Interviewer: The target is a DUF507 family protein from Hippea, possibly just one domain of it: MALNKREIELLADKIAVNLLKDGNIRLLKDISLLKGIAKDVLEEDADKEKEIDAKTKELLRKFSSEIEKEGADSSKLFIMTKKKVAKKEGFLL

The starting binder is a nanobody: DVQLVESGGGLVQPGGSLRLSCAASGRFRGKLIMGWFRQAPGKEREFVVAINPDGGTRDAVSLEGRFTISRDNAKNTVYLQINSLRPEDTAVYYCASHVPIVQVDMDDEDDVDYWGQGTLVTVSS

Folding the sequences together gives this model.
């Protein structure tokens, strides 16, 4: 499942603080810029995953008209299909 | 769920022929892309052939047409005819299937939804 806004902000804060603690990054500007960059990357990733979820649901909806009987766990079929959609889109799950 | 059961493996002489079978049971009967992969000792599993529900087929170019797939929809079974067997054809042959919700060629093992347990084909050298 894609991260929500609160989860993204918390993770971006942790990433920024840990990168500075490791001493591998020196800031030309304050830590707010690093946190903003991390947040933007995480938001883009979450938005792409939401697009993949939507495409996966639409494909399953179209396919369900061809299924003779549904009795198996539909979440397993969603996960299987989502992995293939993500692979086709170049998105790492 | 889909279950795949292979049969027909064994020891054969070079230049001989062998026919493998794979019976599919469970959901999506008649709607699966079916095919075969193989894994030789010490090598990665590789694509061999596949057949669509409508009968269209695709094979690996490197196999030079020696591998032919066919389908019996009434029995929900696919067959792999292997001709002119060579020692390099020695491998475990896996039946594979894909539910065509996403359009793929099933020439990559990541495209496979269900695997059989495999059947060993040994070509004496």
């Amino acid at each position: 499942m894609a991260l929500n806004k609160r989860e993204i902000e918390l993770l971006a804060d942790k990433i920024a603080v840990n990168l500075l603690k490791d001493g591998n990054i020196r800031l030309l500007k304050d830590i707010s810029l690093l946190k903003g960059i991390a947040k933007d990357v995480l938001e883009e990733d979450a938005d792409k995953e939401k697009e993949i979820d939507a495409k996966t649901k639409e494909l399953l909806r179209k396919f369900s008209s061809e299924i003779e009987k549904e009795g198996a766990d539909s979440s397993k079929l969603f996960i299987m299909t989502k992995k293939k959609v993500a692979k086709k889109e170049g998105f790492l799950l | 769920d889909v279950q795949l059961v292979e049969s027909g493996g064994g020891l054969v002489q070079p230049g001989g022929s062998l026919r493998l079978s794979c019976a599919a049971s469970g959901r999506f009967r008649g709607k699966l892309i079916m095919g075969w992969f193989r894994q030789a000792p010490g090598k990665e599993r590789e694509f061999v052939v596949a057949i669509n529900p409508d009968g269209g087929t695709r094979d690996a170019v490197s196999l030079e047409g020696r591998f032919t797939i066919s389908r019996d929809n009434a029995k929900n079974t696919v067959y792999l005819q292997i001709n002119s067997l060579r020692p390099e054809d020695t491998a475990v042959y896996y039946c594979a299937s894909h539910v065509p919700i996403v359009q793929v060629d099933m020439d990559d093992e990541d495209d496979v939804d269900y695997w059989g347990q495999g059947t060993l084909v040994t070509v004496s050298s």

Where do they meet?

Designer: Mostly on target helices. The binder's CDR1 and CDR3 cover a hydrophobic patch including Leu59, Leu60, Phe63, Ile67 and Leu77, and CDR3 also reaches Met80, Lys84, Lys87 and Lys88. Numbering is sequential along each chain, not an antibody scheme. Every structure and binding outcome here is computed, not measured.

Interviewer: What does D113A do?

Designer: The binder's Asp113 rests against target Met80 and forms a salt bridge with Lys84. Predicted affinity falls. No reliable pose emerges, perhaps because alanine cannot pair with the lysine.

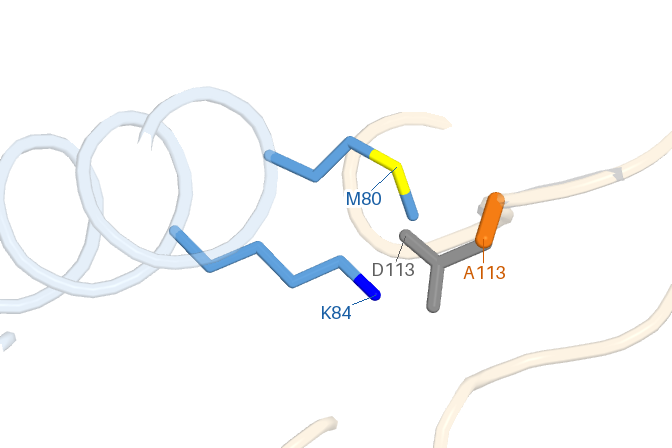
D113A overlaid on the earlier pose near Met80 and Lys84, with the old side chain gray, the new orange and target residues blue. Throughout, dashed lines are the polar contacts of just the one model drawn; the description keeps to bonds found in a majority of the models.

Interviewer: And Q103E with D113W?

Designer: Gln103 makes a backbone hydrogen bond to target Lys88, and Asp113 holds Lys84. The pair is predicted to impair binding. The pose is uncertain, and neither mutation can be blamed alone.

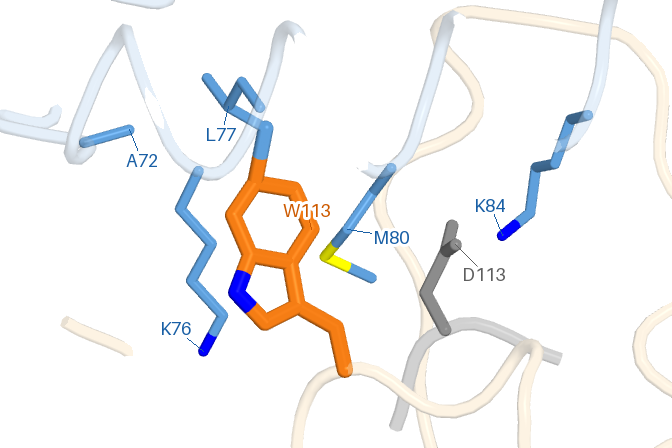
D113W near target Leu77, Met80 and Lys84.

Interviewer: What about Y114R?

Designer: Tyr114 lies against target Met80. Predicted affinity drops, with no dependable pose. Arginine may suit methionine less than an aromatic ring does, especially on a lysine-rich helix.

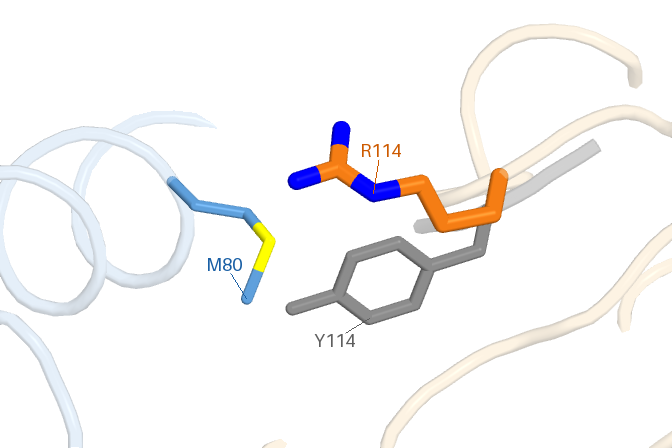
Y114R beside target Met80.

Interviewer: And D113T?

Designer: This again replaces the partner of target Lys84, and is predicted to be damaging. The binder's placement is unclear, but polarity without charge seems insufficient here.

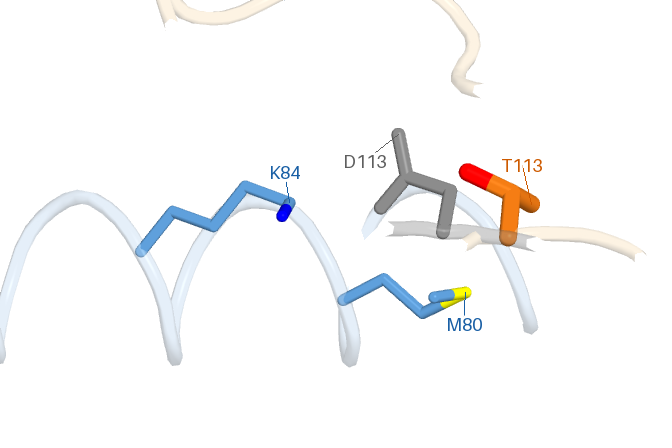
D113T with target Met80 and Lys84.

Interviewer: How does D110G fare?

Designer: Asp110 leans on target Lys87. Predicted affinity rises, and this becomes the working design. Glycine only grazes Lys84 and Lys87, so contacts don't explain the gain; the loop may simply settle more easily.

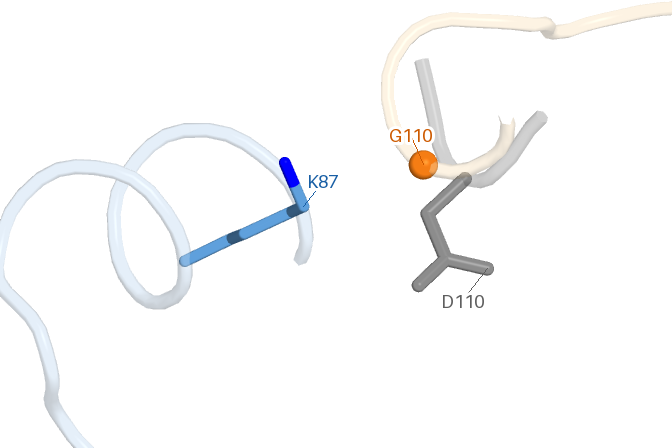
D110G beside target Lys87.

Interviewer: What about N52S, Q103E and G110D together?

Designer: Asn52, in CDR2, has no consistent contact, Gln103 bonds to target Lys88, and Gly110 skims Lys87. The mutant is predicted to impair binding and has no trustworthy pose. Undoing the glycine's gain may contribute.

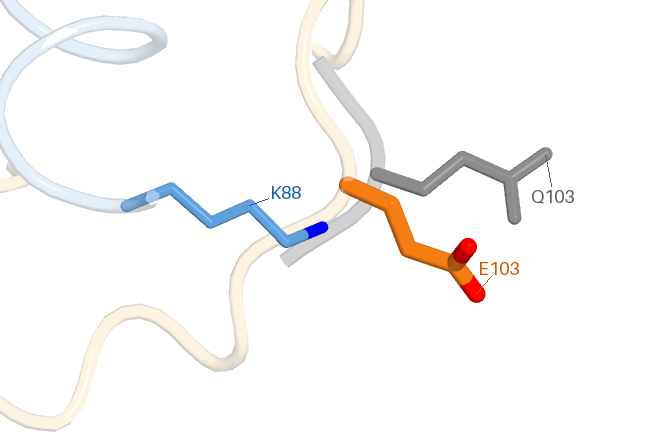
Q103E beside target Lys88.

Interviewer: And R27D with D113W?

Designer: Arg27 hydrogen-bonds to the backbone of target Glu70 and Gly71 and touches Ala72, while Asp113 pairs with Lys84. Predicted affinity falls steeply, leaving the pose unresolved. Plausibly both loops lose a hold, with the new aspartate also repelled by Glu70.

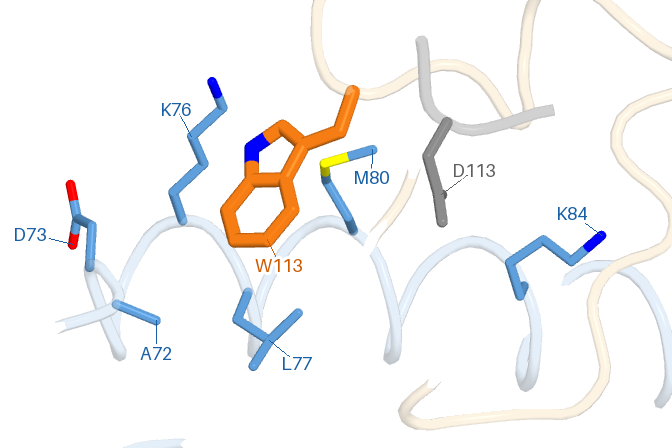
D113W near target Lys76, Leu77, Met80 and Lys84.

Interviewer: What happens with R27K and D111M?

Designer: Arg27 holds that same target loop. Asp111 has a backbone hydrogen bond to target Lys84 and a salt bridge with Lys87. The pair is predicted to improve binding and joins the working design. Lys27 retains the Gly71 bond and Ala72 contact, though the binder's Ile101 loses target Leu77. Met111 keeps the backbone bond and lies along Lys84, Lys87 and Lys88. Their hydrocarbon stems may suit methionine, but either mutation could be responsible.

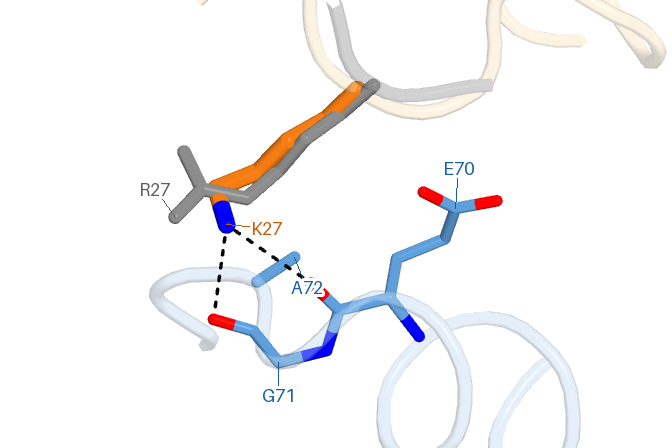
R27K with target Glu70, Gly71 and Ala72.

Interviewer: Take K31I, I101F and G110E.

Designer: Lys31 forms a salt bridge with target Glu66, Ile101 sits among Leu59, Leu60, Phe63 and Thr81, and Gly110 brushes Lys87. Together they are predicted to be damaging. Glu110 gains a salt bridge with Lys87, and Phe101 shifts toward Ile67 and Leu77. But Ile31 makes no lasting contact, and the binder's Phe28 leaves Phe63 and Glu66. Weaker CDR1 attachment may be the cost.

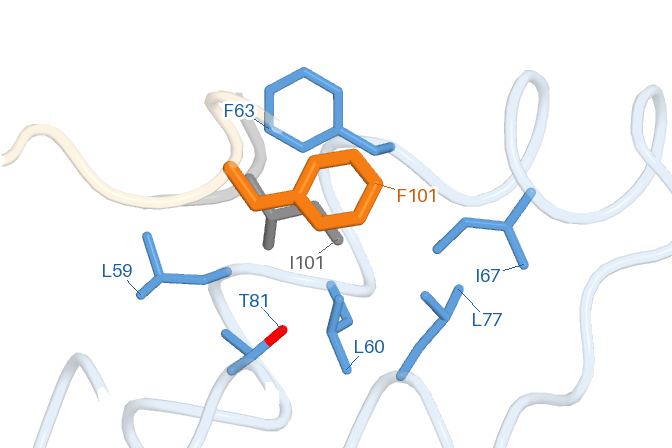
I101F among target Leu59, Leu60, Phe63, Ile67, Leu77 and Thr81.

Interviewer: And F28M, P100R and G110V?

Designer: Phe28 fills a target pocket lined by Phe63, Glu66, Ile67, Glu70, Ala72 and Leu77. Pro100 touches Phe63, and Gly110 hardly meets Lys87. Predicted affinity falls sharply, and no convincing pose remains. Disturbing both loops around Phe63 is one possible cause.

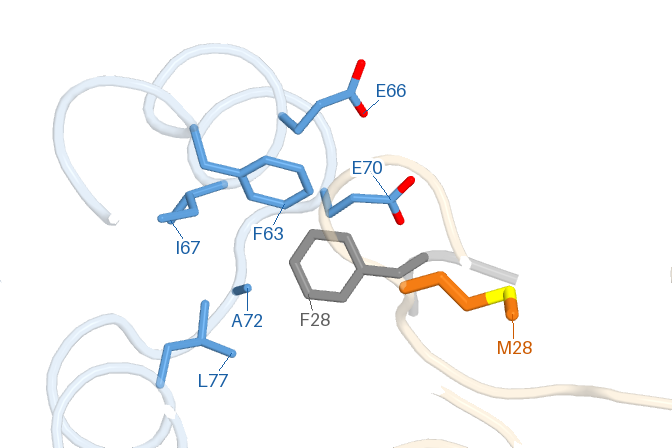
F28M overlaid on the earlier pose near target Phe63, Ile67 and Leu77.

Interviewer: What about F28I alone?

Designer: It removes the ring from that pocket and is predicted to impair binding severely. The pose is indeterminate. Isoleucine is hydrophobic too, so its shape, branching close to the backbone, may be the problem.

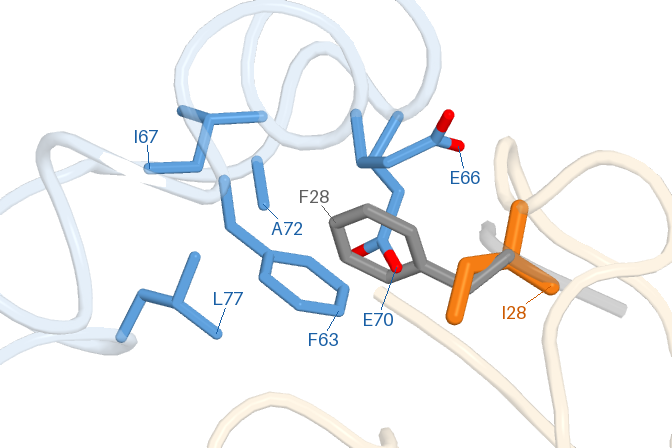
F28I near target Phe63, Ile67 and Leu77.

Interviewer: And F28L with I101F?

Designer: Both old side chains touch target Phe63, from different loops. The combination is predicted to be very damaging. Leu28 retains Glu70, Ala72 and Leu77 but misses Phe63, as the binder's Val99 and Pro100 now do. Phe101 reaches it while giving up Leu59 and Thr81. The patch seems less well covered.

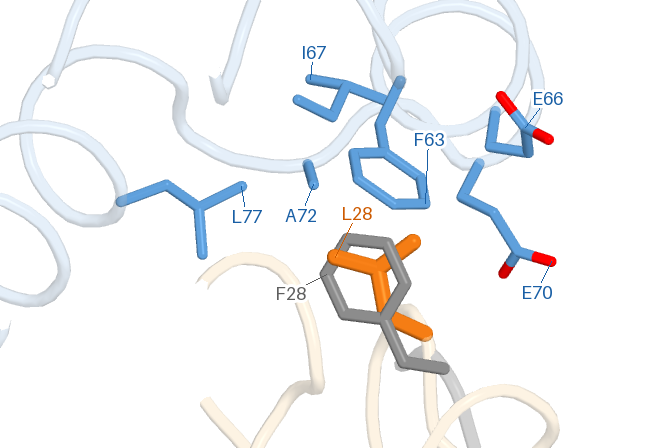
F28L near target Phe63, Glu70, Ala72 and Leu77.

Interviewer: How about F28L, V99L and G110E?

Designer: Phe28 occupies its pocket, Val99 touches target Phe63, and Gly110 grazes Lys87. Predicted affinity rises, making this the working design. Here Leu28 keeps the pocket contacts except Ile67, and the binder's Lys31 gains Phe63. Leu99 only brushes Leu77 and Lys84, while Glu110 rests on Lys87 without a salt bridge. Leucine's fit at 28 apparently depends on its neighbours, and no single mutation can take the credit.

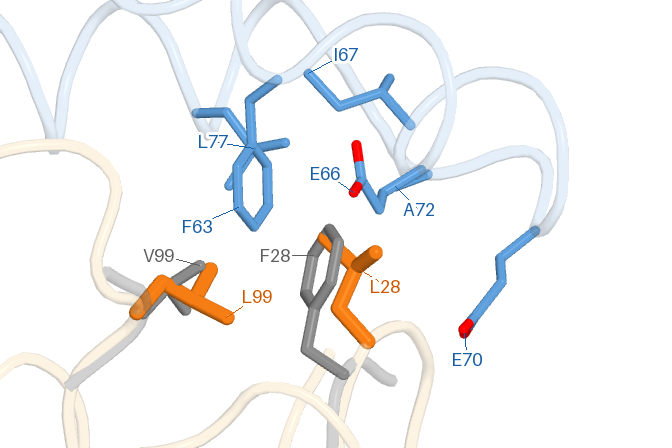
F28L and V99L near target Phe63, Glu66, Glu70 and Leu77.

Interviewer: What do L28F and V102F do?

Designer: Leu28 sits in the pocket and Val102 against target Lys84. The mutant is predicted to impair binding. Phe28 regains Ile67, and Phe102 adds Leu59, Thr81 and Val85, but the binder's Lys31 stops nestling against Phe63 and Glu66. The extra bulk may unsettle CDR1.

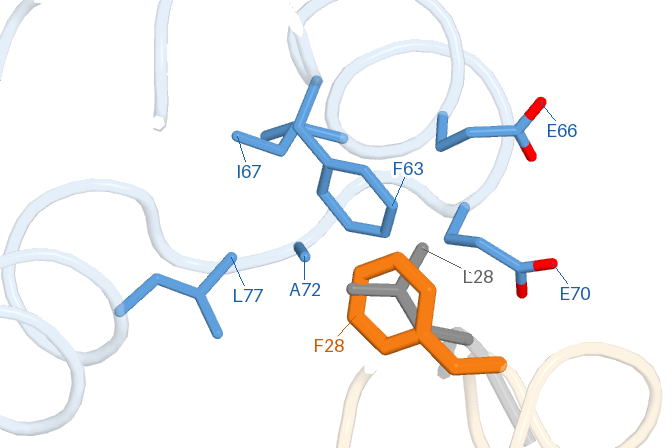
L28F with target Phe63, Glu66, Ile67 and Leu77.

Interviewer: And I101F by itself?

Designer: Ile101 contacts target Leu59, Leu60, Phe63 and Thr81. The mutation is predicted to be tolerated, with little change, and isn't kept. The ring trades Leu59 and Thr81 for Ile67 and Leu77, while the binder's Leu28 and Lys31 lose Phe63. Gains and losses seem to cancel, so the earlier drops with I101F probably involved the surrounding sequence.

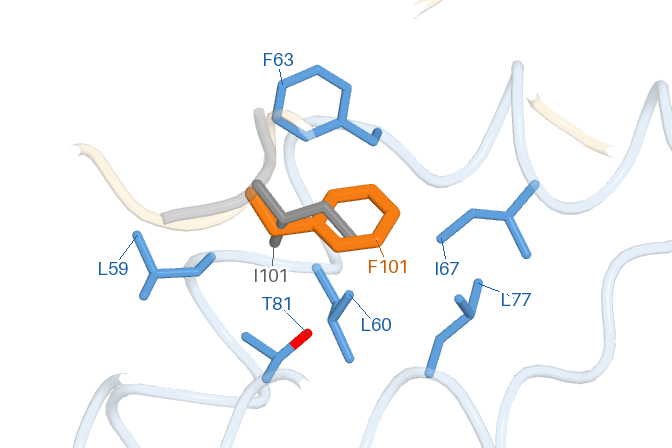
I101F among target Leu59, Leu60, Phe63, Ile67, Leu77 and Thr81.

Interviewer: What about V102E with M111Y?

Designer: Both old residues lie against target Lys84, and Met111 also makes its backbone bond there. Predicted affinity plunges. Glu102 turns to a salt bridge with Lys62, Tyr111 touches Lys84 and Lys87 without the backbone bond, and the binder's Ile101 loses Leu60. The new salt bridge apparently cannot make up for a displaced CDR3.

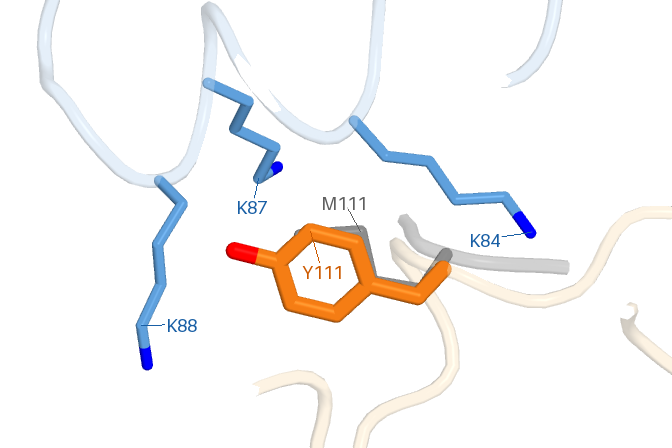
M111Y with target Lys84, Lys87 and Lys88.

Interviewer: And P100A, I101L and D113G?

Designer: Pro100 and Ile101 cover target Phe63, and Asp113 pairs with Lys84. This is predicted to be highly damaging, with no credible pose. Losing that charge fits the earlier results, and removing proline may also loosen the loop.

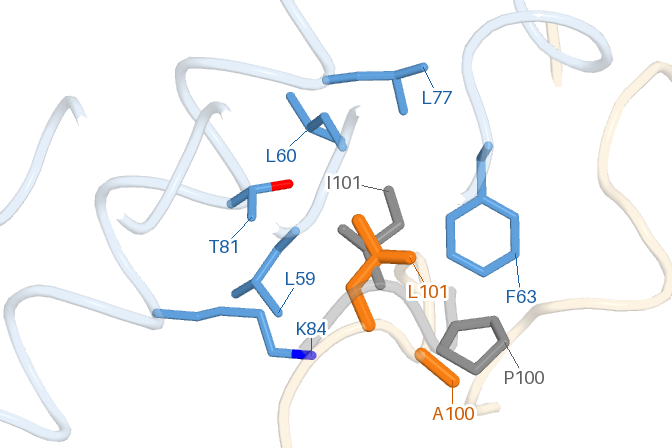
I101L and P100A near target Leu59, Leu60, Phe63 and Thr81.

Interviewer: Which design comes out best?

Designer: The one carrying R27K, F28L, V99L, D110E (by way of glycine) and D111M: DVQLVESGGGLVQPGGSLRLSCAASGKLRGKLIMGWFRQAPGKEREFVVAINPDGGTRDAVSLEGRFTISRDNAKNTVYLQINSLRPEDTAVYYCASHLPIVQVDMDDEEMVDYWGQGTLVTVSS

Its predicted affinity is far above the starting design's, though the modelled interface is only moderately certain.

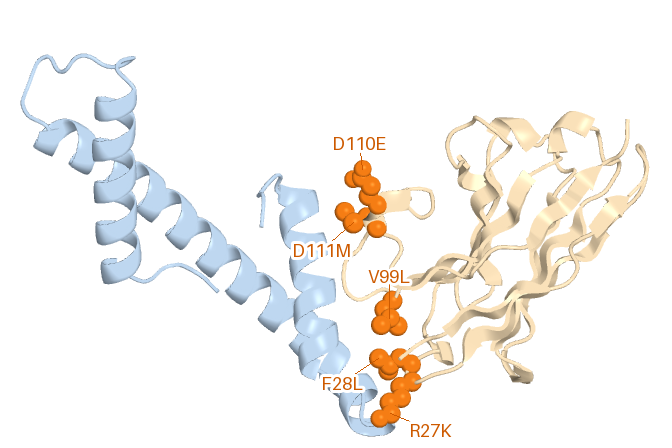
The final complex, with the target pale blue, the binder pale orange and side chains that differ from the start as orange spheres.

Interviewer: So what does this target want from a binder?

Designer: The predictions favor hydrophobic cover around target Phe63: leucine or phenylalanine at binder position 28, depending on its neighbours, with Pro100 and isoleucine or phenylalanine at 101. Beside that patch, they favor Lys27 at the target's Gly71 loop and Lys31 against Glu66.

Along the lysine-rich helix, they favor Asp113 paired with target Lys84 and Tyr114 on Met80. Val102 and Met111 lie against the lysines, with backbone bonds from positions 103 and 111. Glycine and glutamate at 110 each appear in designs with improved predicted binding.

They argue against removing the charge at 113, or placing isoleucine at 28 or arginine at 114. Extra bulk or a new salt bridge is no sure gain when it comes at the expense of existing contacts.